Researcher: The surface our binder covers is a patch of loops beside a short stretch of helix, on a flavin reductase from Nitrobacteraceae.

The target sequence is: MTAAEAGTASPGNHLPVQSGPTAPVFRSAMRQFVGSVSVVTTWHGDRPWGMTISSFTSVCIDPPTILVCLHGSTVTASHVRGCGRFGVNLLGRDQHHLSELCAKPQADKYIDDYVVSSCNGSKELSPPRLAGSPVVLACRTIEQLSVGSHLVAIAAVEAVDLPDAAAPLLYGQGRYMHGVDLVRA

The starting minibinder, 68 residues long, is: SRVDDAKELLAKMKRRGKKAITPEQLEELERIIAEMERSPDNEEQRRLLNRFMRRINEIHERAERRAR

Co-folded model of the target and the binder:
């Protein structure tokens, strides 16, 4: 077992230098990916906080489980870590303004004006909910890992709110989009 | 309900103070809520709530531009 600097020789065989795609090439590829837009919501103190993501996916139905990826240095990631509770608000086609607001890195955003509560008690017991979102998930982190600069969080879904069906907001190629049904499926 | 959500949002804006919204803008938002209260259709209420929220965002964006 190598203890120090020169001790990087442990793995018997030499592996070639990784020759995967360059960052610009990979970034170009990812711009072609069109995905649903979501906002992860947390309480930051007594103030609601939102972060726009496109890195949401379901993991399994039983038990109800989802996954999100967050840049590890964000305020949102700090509240998701551990057994943190957070909301996932899938945005509808008419909510691109919330996506833009919550994608900004600054704290001086009036997200308060878009958050509603389901009860008049303490709000710290449930995550903030964005008004008008067609799907809202109340989540609790159950597993996590770090990959590069990102936190990957797997979370149990503790509650689901489906206030309305609405066409989803999509983002890709640097633009907001909506889906159209295929003429021939 | 969607009407209750809109009313909650408006109450929050009123509490933030006069710099956040003009009386004319407040009246506009109240008119949207009134329209929601008259609508029997879930899709119309959803459309109106989204319009309400877009108006709030436009109000904030306009104020942000002027502060620059």
């Amino acid at each position: 077992m190598t203890a120090a600097e020169a001790g990087t020789a442990s793995p018997g065989n030499h592996l070639p230098v990784q020759s995967g795609p360059t960052a610009p090439v990979f970034r170009s590829a990812m711009r072609q990916f069109v995905g649903s837009v979501s906002v992860v919501t947390t309480w930051h103190g007594d103030r609601p906080w939102g972060m726009t993501i496109s890195s949401f996916t379901s993991v399994c139905i039983d038990p109800p489980t989802i996954l999100v990826c967050l840049h590890g240095s964000t305020v949102t990631a700090s509240h998701v870590r551990g057994c943190g509770r957070f909301g996932v608000n899938l945005l509808g086609r008419d909510q691109h303004h919330l996506s833009e607001l919550c994608a900004k890195p600054q704290a001086d955003k009036y997200i308060d004006d878009y958050v509603v509560s389901s009860c008049n008690g303490s709000k710290e017991l449930s995550p903030p909910r964005l008004a008008g979102s067609p799907v809202v998930l109340a989540c609790r982190t159950i597993e996590q890992l770090s990959v590069g600069s990102h936190l990957v969080a797997i979370a149990a879904v503790e509650a689901v709110d489906l206030p309305d069906a609405a066409a989803p907001l999509l983002y890709g190629q640097g633009r907001y989009m909506h889906g159209v049904d295929l003429v021939r499926a | 309900s969607r009407v209750d959500d809109a009313k909650e949002l408006l109450a929050k804006m009123k509490r933030r103070g006069k710099k956040a919204i003009t009386p004319e803008q407040l009246e506009e938002l109240e008119r949207i809520i009134a329209e929601m209260e008259r609508s029997p259709d879930n899709e119309e209420q959803r459309r109106l709530l989204n319009r309400f929220m877009r108006r709030i965002n436009e109000i904030h964006e306009r104020a942000e531009r002027r502060a620059r």

How do they meet?

Modeller: Binder helix 1 lies along the target loop around D113 and V116, while helix 3 reaches target H97, Y114 and D164. Every residue I mention above 68 is the target's; the others are the binder's. Structures and outcomes alike are computed, not measured, with each effect inferred from how a model rates the predicted interface.

Researcher: What does E43Q do?

Modeller: It scores level with the start and is set aside. Neither side chain at this helix 3 position keeps a hold on the target.

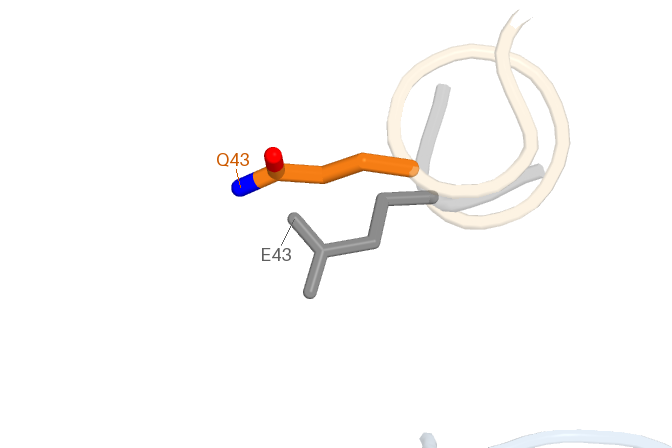
E43Q, with the old side chain gray and the new orange; target residues, blue in close-ups, are too distant to appear here. Here and below, any dashes link polar atoms that lie close in one sampled model; the text counts only contacts that most of the models share.

Researcher: And N57F?

Modeller: That design is more likely to bind, by the model, and becomes the current lead. The helix 3 asparagine hydrogen-bonds to target Y114; phenylalanine gives up those bonds but still rests against H97 and Y114. An aromatic ring plausibly suits these two ring-bearing neighbours better than a small amide.

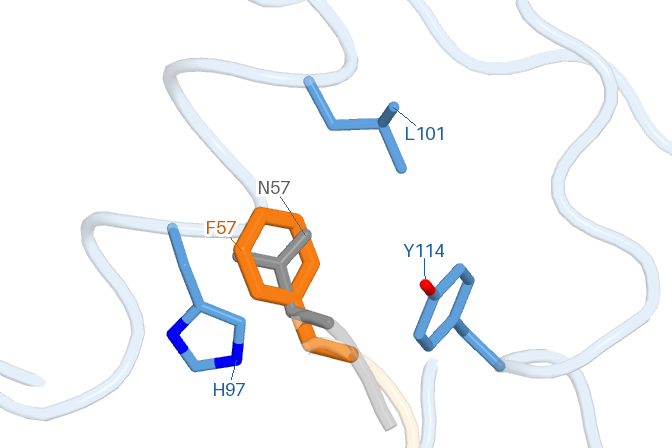
N57F beside target H97, L101 and Y114.

Researcher: What about R46M?

Modeller: It scores above the current lead and is kept. On helix 3, arginine forms a salt bridge with target D164 and a hydrogen bond to the A165 backbone. Methionine instead settles against G132 and P163, while binder L49 and N50 gain contacts with G132. A flexible nonpolar chain may let the helix sit closer to that loop.

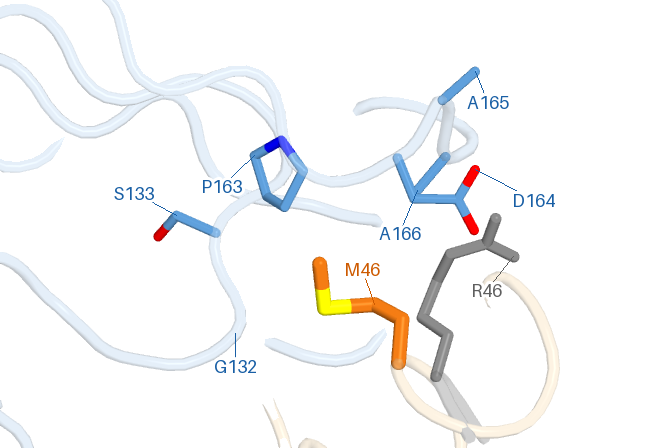
R46M among target G132, P163, D164 and A165.

Researcher: How does E8I fare?

Modeller: About the same, so E8 stays. Isoleucine keeps helix 1 in contact with target V116 but loses the hydrogen bonds to S118, which suggests those bonds are dispensable.

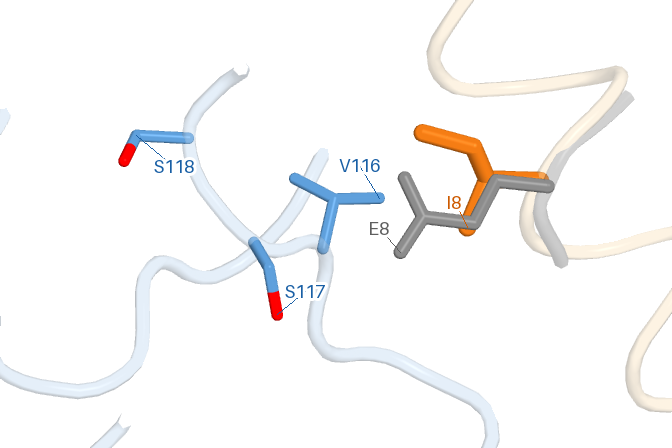
E8I near target V116, S117 and S118.

Researcher: And next door, L9I?

Modeller: It ties with the current lead and is dropped. Leucine touches target Y114 and V116, whereas isoleucine touches D113 and V116. Both are nonpolar and equal in size, so the different branching seems tolerable.

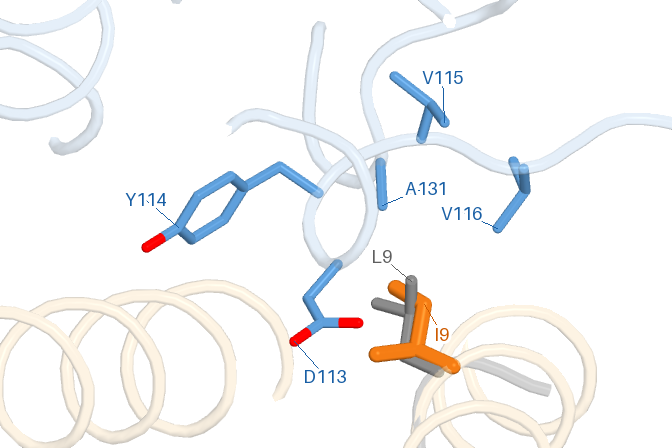
L9I with target D113, Y114 and V116.

Researcher: What happens with D5V+N42Y?

Modeller: The pair scores far below the current lead and is discarded. On helix 1, valine contacts target V116 and A131 but cannot keep the aspartate's salt bridge to R129. On helix 3, tyrosine leans on D164 and hydrogen-bonds to the A165 backbone, while binder M46 loses P163. Either the missing charge or the added bulk could be responsible.

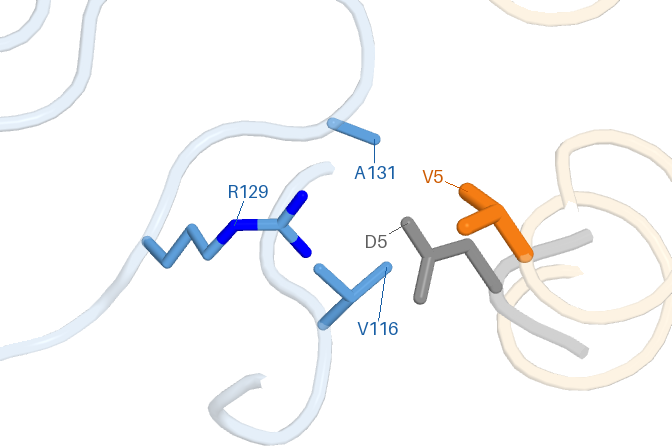
D5V beside target V116, R129 and A131.

Researcher: And D5I+M13R?

Modeller: By the model, this is far less likely to bind, and neither substitution is kept. Beforehand, D5 pairs with target R129 and M13 only grazes D113. Afterwards the binder cannot be placed reliably, so there are no new contacts to interpret. Both paired steps remove D5, hinting that its salt bridge matters, but neither isolates it.

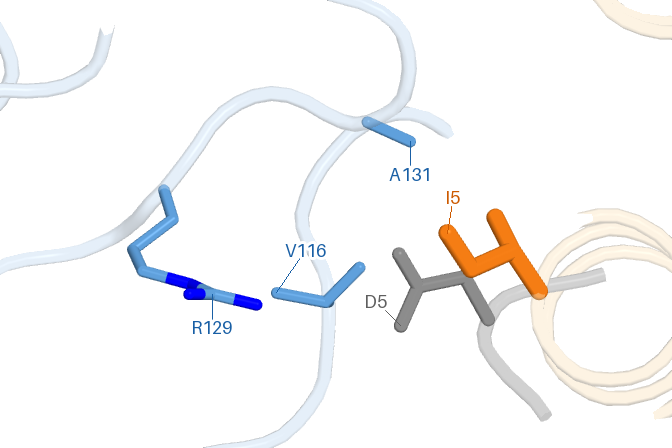
D5I with target V116, R129 and A131.

Researcher: What does R2L change?

Modeller: The score hardly moves, so R2 remains. Here at the start of helix 1, either side chain merely brushes target P163, probably leaving leucine little surface to bury.

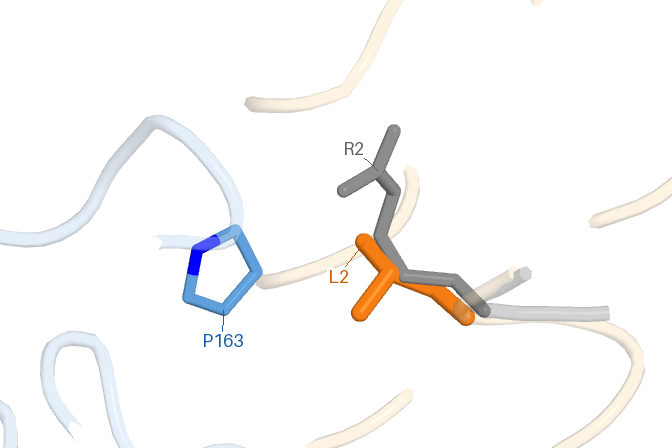
R2L near target P163.

Researcher: How about H60N?

Modeller: It scores above the current lead and replaces it. The helix 3 histidine touches and hydrogen-bonds to target D113; asparagine hydrogen-bonds to both D113 and Y114. Its compact amide, both donor and acceptor, may fit this polar spot better. The gain comes even though binder R16 loses its salt bridge to D112.

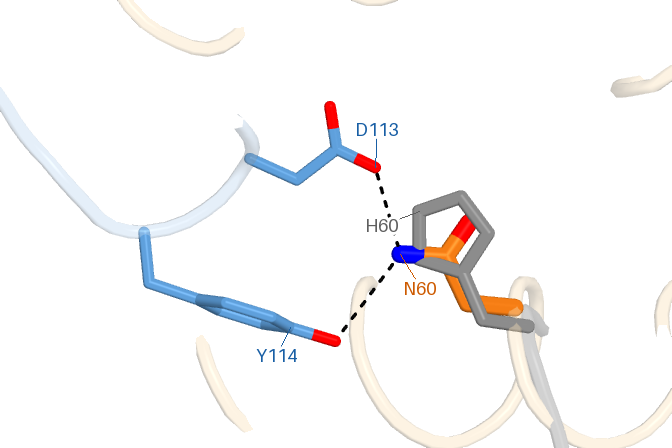
H60N beside target D113 and Y114.

Researcher: And I56V?

Modeller: The model rates it less likely to bind, so I56 stays. Both residues lie against target Y114 from helix 3, so the contacts alone don't explain the drop. Valine, one carbon smaller, may cover the ring less fully.

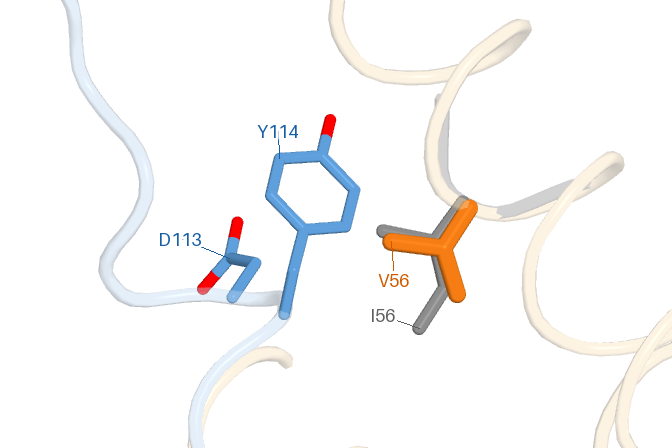
I56V with target D113 and Y114.

Researcher: What comes of E43Q+M53S?

Modeller: Together they score above the current lead, and both carry forward. Q43 only skims target A165. At position 53 on helix 3, methionine's contacts with Y114 and A131 give way to a serine hydrogen bond with H97, and binder E61 gains a salt bridge to K104. Since E43Q alone is neutral in the starting design, serine is the likelier cause, perhaps because a small polar group fits more easily here.

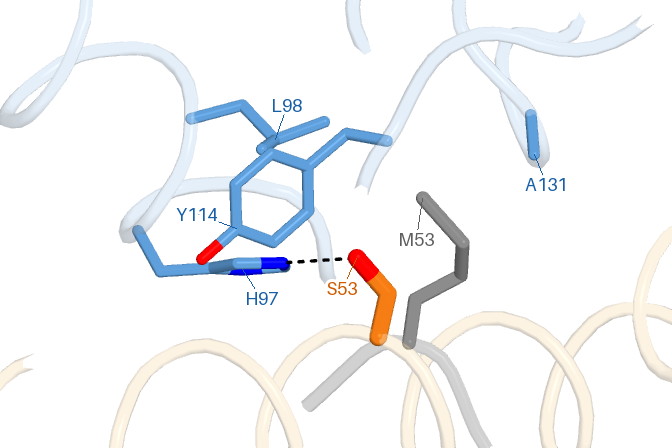
M53S among target H97, L98, Y114 and A131.

Researcher: And S53K at that same position?

Modeller: It falls far below the current lead, so serine is retained. Where serine bonds to target H97, lysine leaves the model without a trustworthy arrangement of the complex. The long methionine is accommodated here, so length alone is an unlikely reason; burying a positive charge may be the problem.

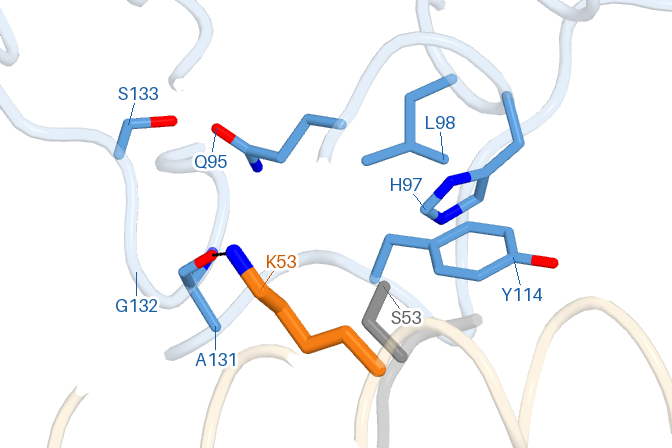
S53K amid target H97, L98, Y114, A131 and G132.

Researcher: What about R54A?

Modeller: It comes out even and is not adopted. Alanine loses the arginine's salt bridge and hydrogen bond to target D94 but maintains this helix 3 contact with H97. The D94 pairing apparently adds little.

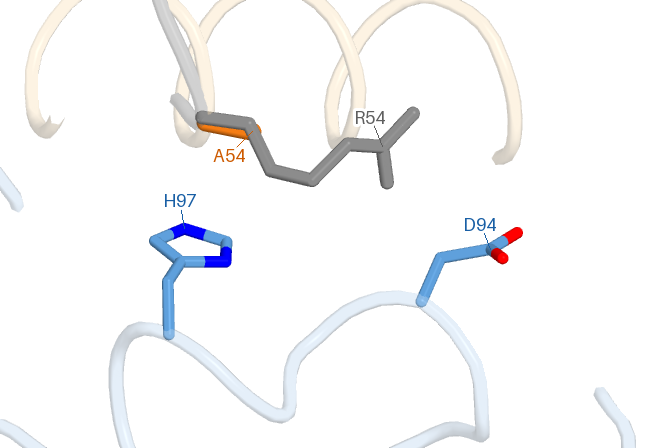
R54A near target D94 and H97.

Researcher: How does R16K do?

Modeller: It is more likely to bind, by the model, and becomes the current lead. Both helix 1 side chains rest on target D113 and form a salt bridge with it, so the local contacts offer no explanation. Elsewhere, binder F57 gains contact with L101 and N50 with Q95, possibly reflecting a small shift in seating.

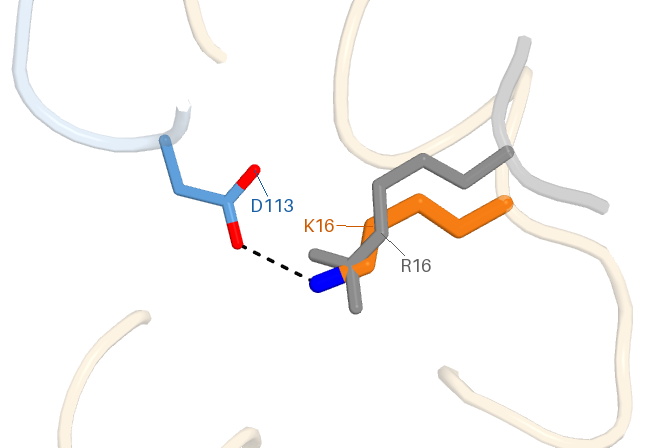
R16K beside target D113.

Researcher: And K12R+R54A?

Modeller: This step scores on a par with the current lead, which stands. On helix 1, lysine hydrogen-bonds to the backbones of target D112 and V115; arginine keeps only the D112 bond and also lies against that residue. Alanine at 54 preserves the H97 contacts, consistent with its neutral result alone.

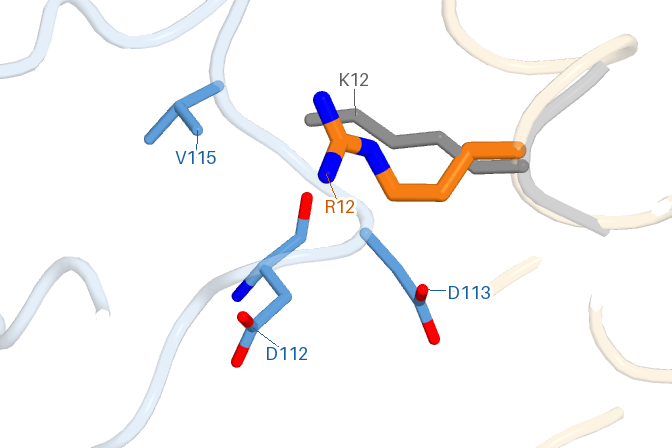
K12R with target D112, D113 and V115.

Researcher: Which design is best overall?

Modeller: The one carrying R16K+E43Q+R46M+M53S+N57F+H60N. It scores far above the start, and its interface is predicted with confidence.

Its sequence is: SRVDDAKELLAKMKRKGKKAITPEQLEELERIIAEMERSPDNQEQMRLLNRFSRRIFEINERAERRAR

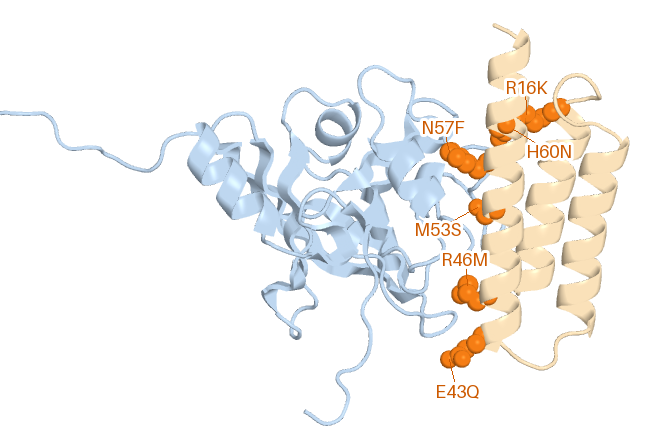
The whole final complex, with the target pale blue, the binder pale orange and the substituted side chains as orange spheres.

Researcher: So what does this target want from a binder?

Modeller: On helix 3, the predictions favor an aromatic ring at 57 against target H97, L101 and Y114, methionine at 46 against G132 and P163, and isoleucine over valine at 56. They also favor compact hydrogen-bonding groups: asparagine at 60 for D113 and Y114, and probably serine at 53 for H97.

On helix 1, they favor lysine at 16 opposite D113 and, less certainly, aspartate at 5 opposite R129. Positions 2, 8, 9, 12, 43 and 54 tolerate the substitutions tried. Avoid lysine at 53, and be wary of a nonpolar residue at 5, tyrosine at 42 and arginine at 13, whose individual effects remain unresolved.